Target, a transcriptional regulator from Burkholderiaceae (possibly a single domain of it): MEFEYRGFNIECAASLGGAGFAGSASVRRVSNERDEPFESGTLKLFPTSLQAINYARVWAEIWCDTQLDTARPAAMLKRR

Starting nanobody (VHH): EVQLVESGGGLVQAGGSLRLSCVASGIDVEDQHLAWYRQPPGNERDWVATIAGDKLFYADSVKGRFTVSRDNAKNTLYLQMNSLEPEDTATYYCWDYFTEIWGQGTLVTVSS

The site centres on a helical stretch of the target that presents N54, Y55, V58, W59, I62, W63 and T66, a largely aromatic and aliphatic surface. Target loops flank it, with F38, S40, K44 and F46 in the preceding segment and T70, A71, R72 and R79 in the following one. The starting nanobody meets this site through all three CDRs and part of its framework.

All structures and binding effects described here are computed predictions rather than measurements. Residues are numbered sequentially along each chain, not by an antibody scheme. Each round alters the nanobody and is compared with the current lead, initially the starting design.

## Round 1: H33F/F57S

H33 in CDR1 hydrogen-bonds to the backbone of target Y55 and lies against target Y55, V58, W59 and I62. F57 in CDR2 covers target I62, W63 and T66. Replacing both is predicted to impair binding severely, and the pair is discarded. The complex cannot be modelled reliably. Phenylalanine lacks histidine's hydrogen-bonding nitrogens and serine offers little nonpolar surface, so either could be responsible.

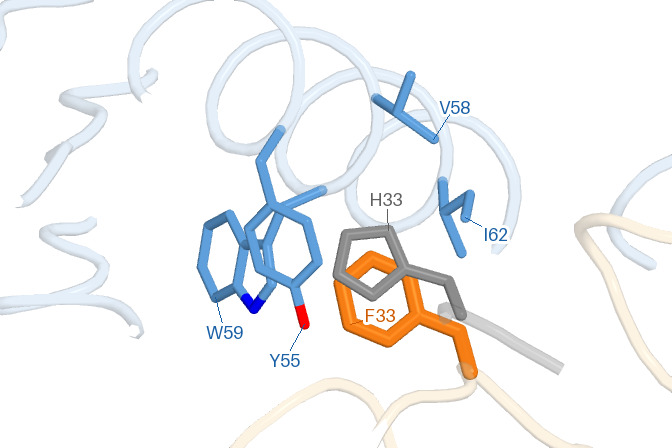
H33F beside target Y55, V58, W59 and I62, with the old side chain gray, the new one orange and target residues blue. Each close-up shows one of several predicted models, with close polar atoms joined by dashes; some don't hold up in repeat predictions, and the text doesn't count them.

## Round 2: A52Y/W95L

A52 in CDR2 grazes target W59 and I62, while nanobody W95 has no persistent target contact. Predicted binding falls sharply, and neither substitution is kept. No dependable binding mode emerges. Tyrosine may crowd the helix, or losing the tryptophan may unsettle the base of CDR3.

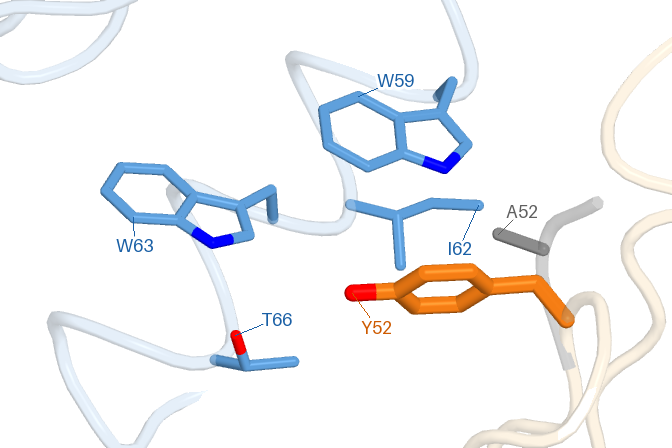
A52Y with target W59, I62, W63 and T66.

## Round 3: E30L/F98Y

E30 in CDR1 lightly contacts target K44 and Y55, and F98 in CDR3 rests on target N54, Y55 and V58. The pair is predicted to impair binding and is dropped. The nanobody's placement becomes uncertain, so the cost of removing a charge cannot be separated from that of adding a hydroxyl.

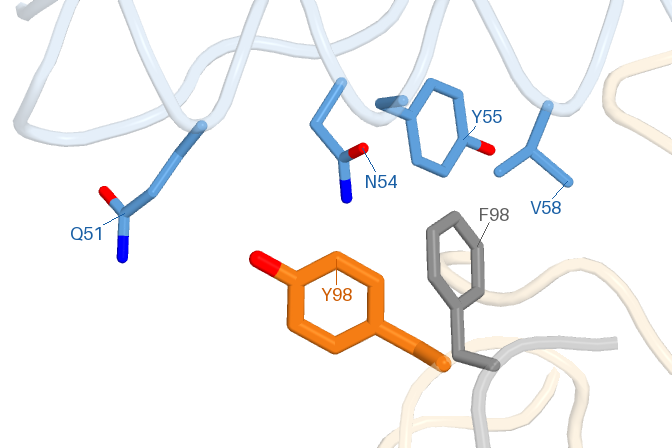
F98Y with target Q51, N54, Y55 and V58.

## Round 4: Y58F

Y58 in CDR2 makes no lasting contact with the target. Removing its hydroxyl is predicted to improve binding, and this variant becomes the current lead. F58 only brushes target T70, while nanobody K55 loses its packing on target W59 and nanobody E100 leaves target R79. These contacts do not explain the gain.

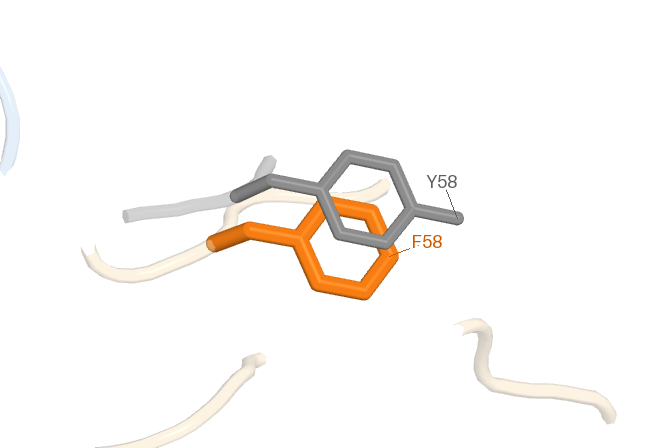
Y58F, with no target residue near enough to be drawn.

## Round 5: A52L

In the current lead, A52 sits against target I62. Leucine here is predicted to impair binding, so alanine stays. L52 reaches target W59, I62 and W63, but nanobody H33 loses its hydrogen bond to target Y55 and its contact with target V58. The backbone of nanobody D31 bonds to that tyrosine instead, and nanobody T50 leaves target I62. The added bulk probably displaces its neighbours from the helix.

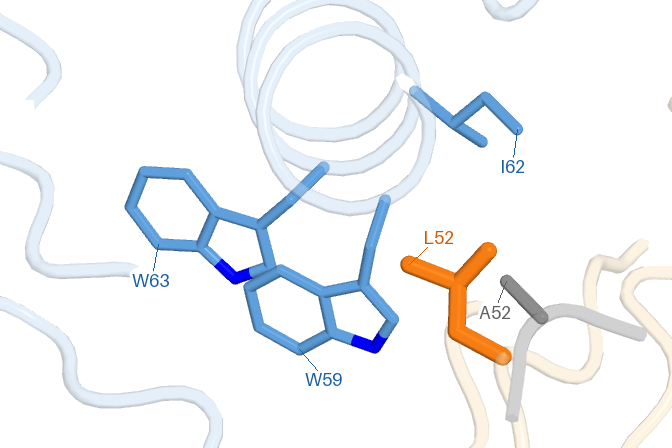
A52L with target W59, I62 and W63.

## Round 6: Q32H

Q32 in CDR1 has only a glancing contact with target Y55. Histidine leaves predicted binding essentially unchanged and is not adopted. Its contact with the tyrosine is equally faint, suggesting a peripheral position.

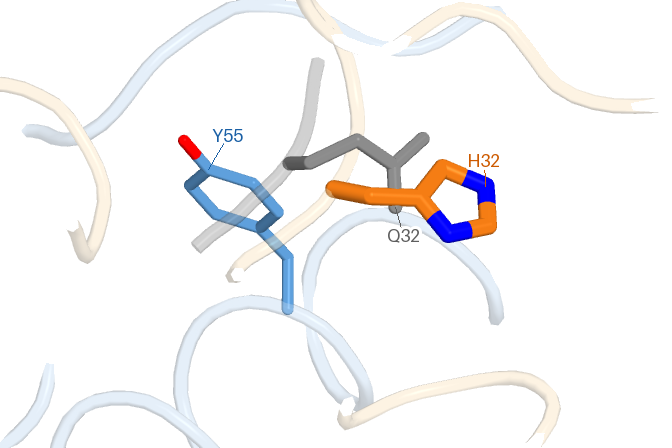
Q32H beside target Y55.

## Round 7: F98L

The nanobody's F98 lies across target N54, Y55 and V58. Leucine is predicted to improve binding and joins Y58F in the current lead. L98 retains only target V58, and framework W47 loses target T70. Fewer contacts do not readily explain a gain, although a smaller aliphatic side chain may fit more easily against the valine.

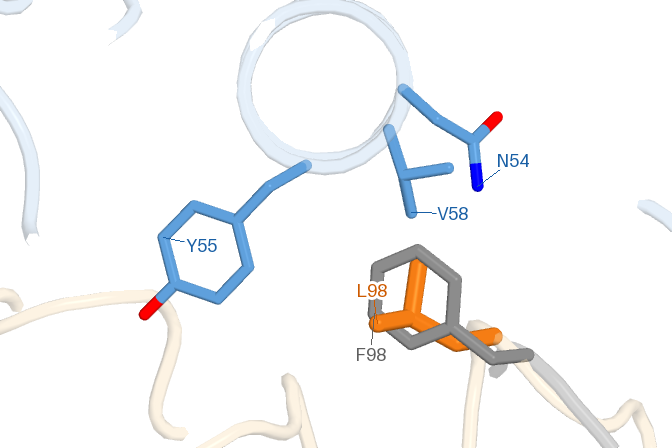
F98L with target N54, Y55 and V58.

## Round 8: A52I

Nanobody A52, still in contact with target I62, becomes isoleucine. A large impairment of binding is predicted, and the current lead stands. I52 touches target W59 and I62, nanobody L98 gains target Y55, and framework Y37 loses target P73. As with leucine, space appears limiting, and branching close to the backbone may be especially hard to accommodate.

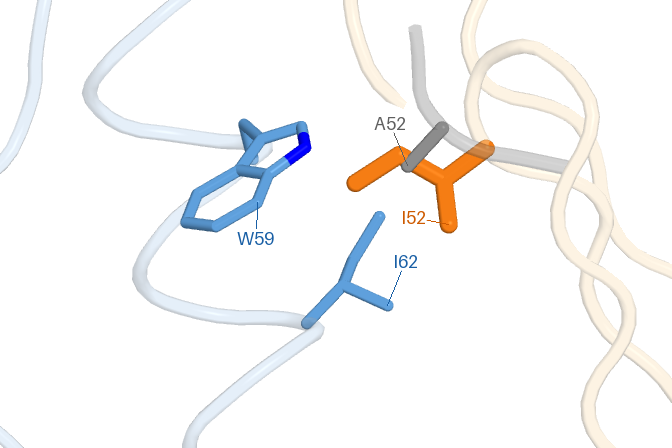
A52I with target W59 and I62.

## Round 9: D31F/K55F

D31 in CDR1 forms a salt bridge with target K44 and contacts target F46, while K55 in CDR2 skims target W59. Together the substitutions are predicted to improve binding, and both enter the current lead. F31 lies against target K44 and F46, and F55 against target F38, S40 and W59. Framework E44 gains a salt bridge with target R79, and nanobody L98 reaches target Y55. Burying aromatic surface at both edges of the site plausibly outweighs the lost charge pair, though the two contributions are not separated here.

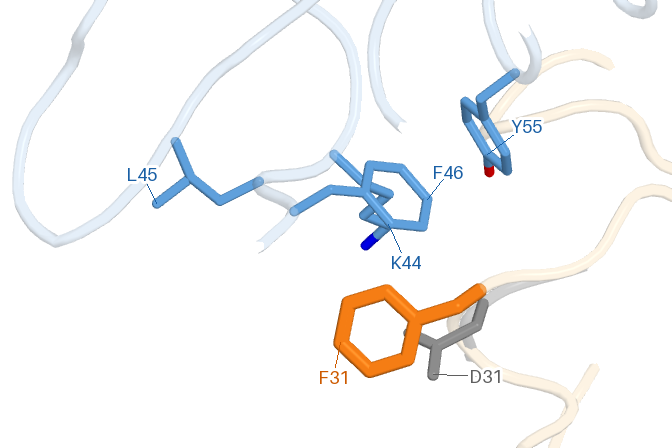
D31F with target K44, L45, F46 and Y55.

## Round 10: T50P/F57Y

In CDR2, T50 contacts target I62, and F57 spans target I62, W63 and T66. The pair makes little difference to predicted binding and is not carried forward. The nanobody shifts, leaving P50 only loosely against the helix, while Y57 keeps target T66 and hydrogen-bonds to target D69. Framework W47 gains target D65 and D69, and the backbone of nanobody A52 bonds to target W59. Contacts with target F38, M76 and R79 are lost, so gains and losses may cancel.

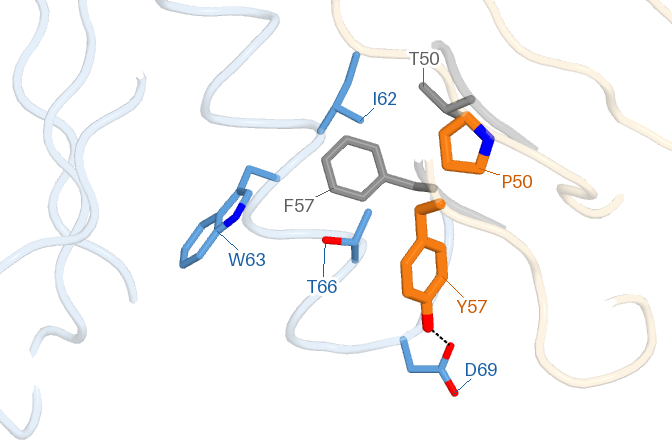
T50P/F57Y with target I62, W63, T66 and D69.

## Round 11: Y97L

Y97 in CDR3 covers target V58 and I62. Leucine is predicted to impair binding strongly and is rejected. L97 holds only target I62, and the framework contacts of E44 with target R79 and W102 with target M76 disappear. A broad ring seems necessary to span the two aliphatic residues.

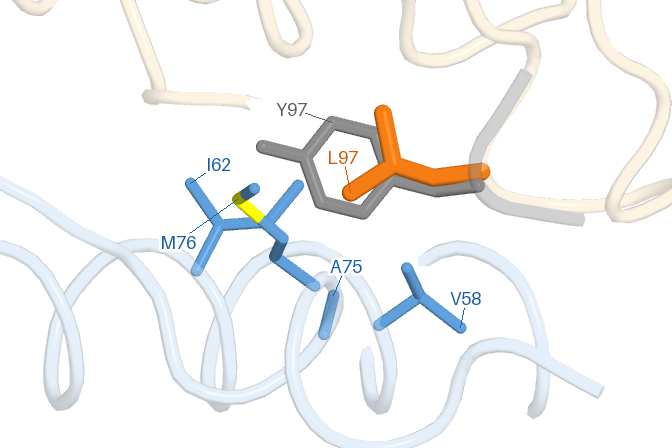
Y97L with target V58, I62, A75 and M76.

## Round 12: L98P

L98 in CDR3 touches target Y55 and V58. With proline, predicted binding is much weaker, so leucine remains. P98 has no stable target contact, and the salt bridge to target R79 is absent. Proline probably lacks the reach and may also distort the loop.

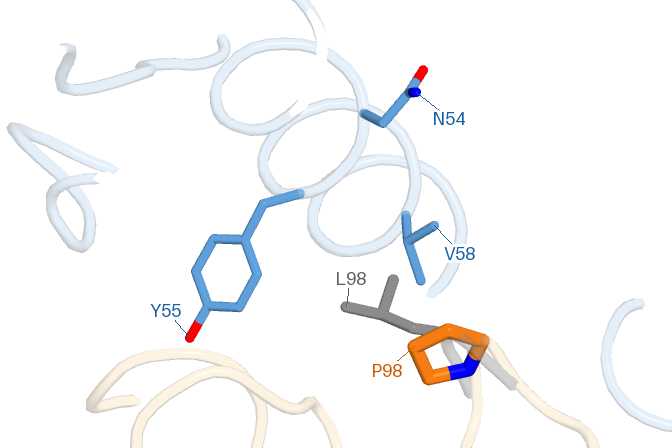
L98P with target N54, Y55 and V58.

## Round 13: F57M

Nanobody F57 rests on target I62, W63 and T66. Methionine is predicted to impair binding and is not retained. M57 keeps target I62 and T66 but loses target W63, which nanobody F55 now contacts. Framework contacts with target A71 and R79 also lapse. A flexible chain probably covers this patch less well than a flat ring.

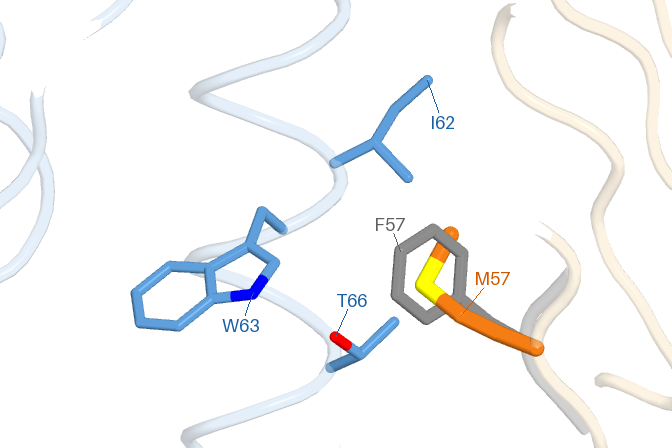
F57M with target I62, W63 and T66.

## Round 14: H33P

Nanobody H33 combines its hydrogen bond to the target Y55 backbone with packing on target Y55, V58, W59 and I62. Proline is predicted to impair binding severely, leaving the current lead in place. No trustworthy complex is obtained. Proline cannot donate the hydrogen bond and constrains CDR1, either of which could disrupt this central contact.

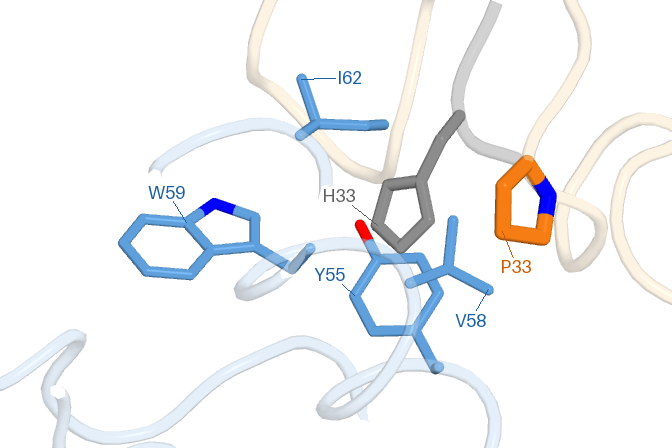
H33P with target Y55, V58, W59 and I62.

## Round 15: F55V/F58L

In CDR2, F55 contacts target F38, S40 and W59, whereas F58 just reaches target T70. Weaker binding is predicted for the pair, and both phenylalanines stay. V55 merely grazes target W59, L58 has no regular contact, and framework contacts with target M76 and R79 are lost. Reduced aromatic packing at nanobody position 55 is a likely cause, but F58L may contribute.

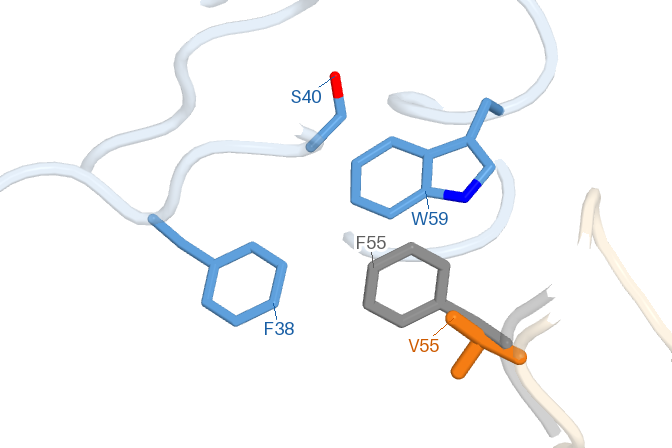
F55V with target F38, S40 and W59.

## Round 16: E100K

E100 in CDR3 has no sustained target contact in the current lead. Reversing its charge has no appreciable predicted effect on binding, and glutamate is kept. K100 also stays clear of the target. Framework contacts with target A71, M76 and R79 disappear, which suggests that their loss alone does not explain the impairments in other rounds.

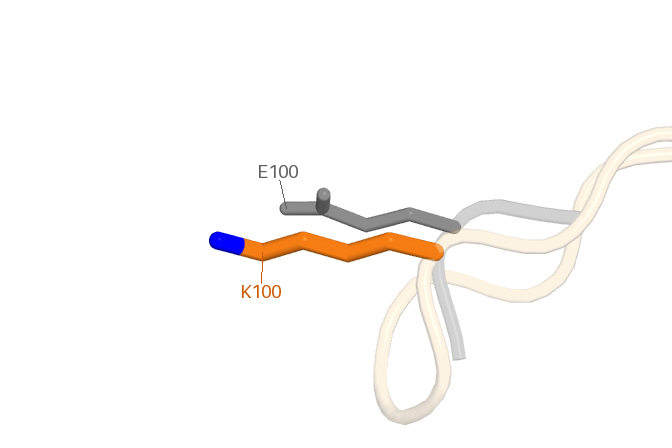
E100K, with no target residue close enough to be shown.

## Round 17: Y97S

Nanobody Y97, which spans target V58 and I62, becomes serine. The predicted impairment is large, and tyrosine is retained. The variant has no reliable docked position. Together with the leucine result, this suggests that neither a small hydroxyl-bearing residue nor an aliphatic one replaces the ring.

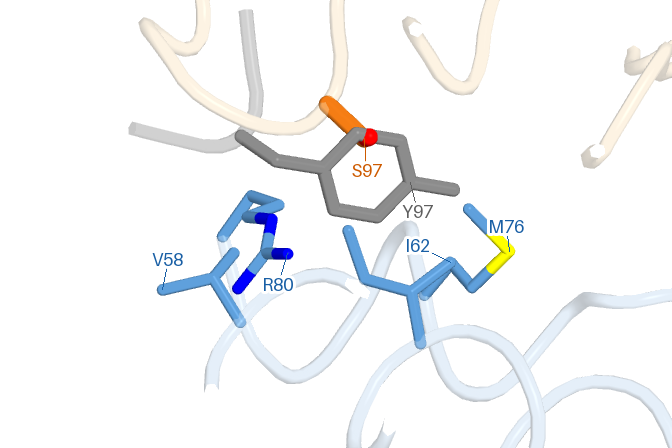
Y97S with target V58, I62, M76 and R80.

## Round 18: F31D/Q32H

In CDR1, F31 lies on target K44 and F46, and Q32 brushes target Y55. The combination is predicted to impair binding and is set aside. D31 restores the salt bridge with target K44 and still touches target F46, H32 remains marginal, and framework contacts with target A71, M76 and R79 are lost. Because Q32H alone was neutral in an earlier lead, losing the phenylalanine is the likelier cause.

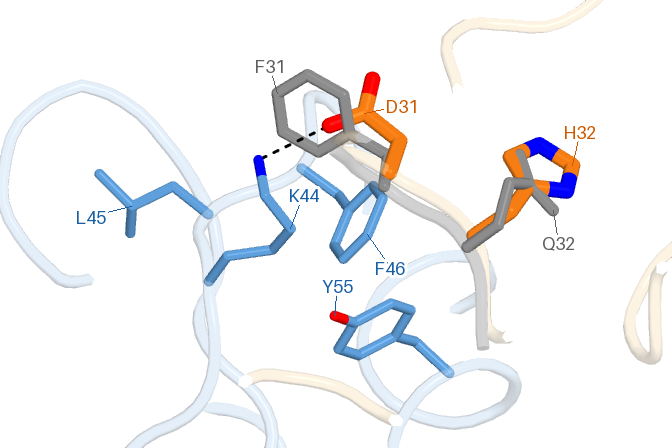
F31D/Q32H with target K44, L45, F46 and Y55.

## Final design and preferences of the site

The best design is the round 9 lead, D31F/K55F/Y58F/F98L. It is predicted to bind far better than the starting nanobody, and its interface is modelled with confidence.

Final sequence: EVQLVESGGGLVQAGGSLRLSCVASGIDVEFQHLAWYRQPPGNERDWVATIAGDFLFFADSVKGRFTVSRDNAKNTLYLQMNSLEPEDTATYYCWDYLTEIWGQGTLVTVSS

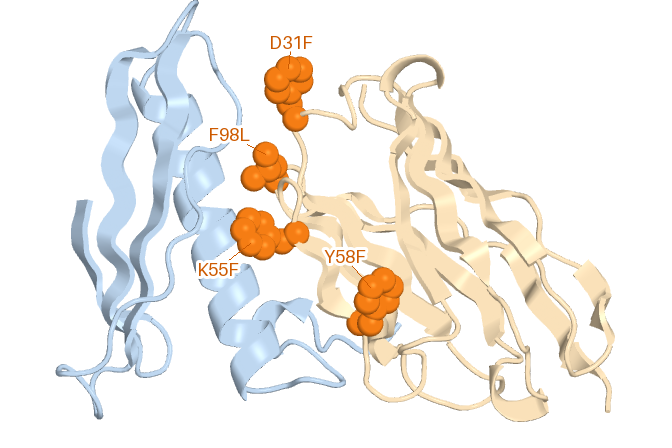
The whole final complex, with the target pale blue, the nanobody pale orange and side chains that differ from the start shown as orange spheres.

The predictions favor a close, mostly nonpolar fit to the target helix from Y55 to T66. On the nanobody, they favor histidine at 33 for packing and a backbone hydrogen bond, tyrosine at 97 over target V58 and I62, and an aromatic ring at 57 over target I62, W63 and T66. Leucine is the preferred residue tested at nanobody position 98, and alanine at 52, where space appears tight.

At the edges, they favor nanobody F31 against target K44 and F46 together with nanobody F55 against target F38, S40 and W59. Nanobody F58 is also favored, for no evident contact-based reason. Framework Y37, E44, W47 and W102 meet the target from T66 to R79 but were never substituted, while the changes tested at nanobody positions 32 and 100 appear neutral.

The predictions disfavor nanobody designs with bulk at 52, proline at 33 or 98, or loss of the ring at 57 or 97. They also suggest that a salt bridge to target K44 is a poor exchange for aromatic packing there.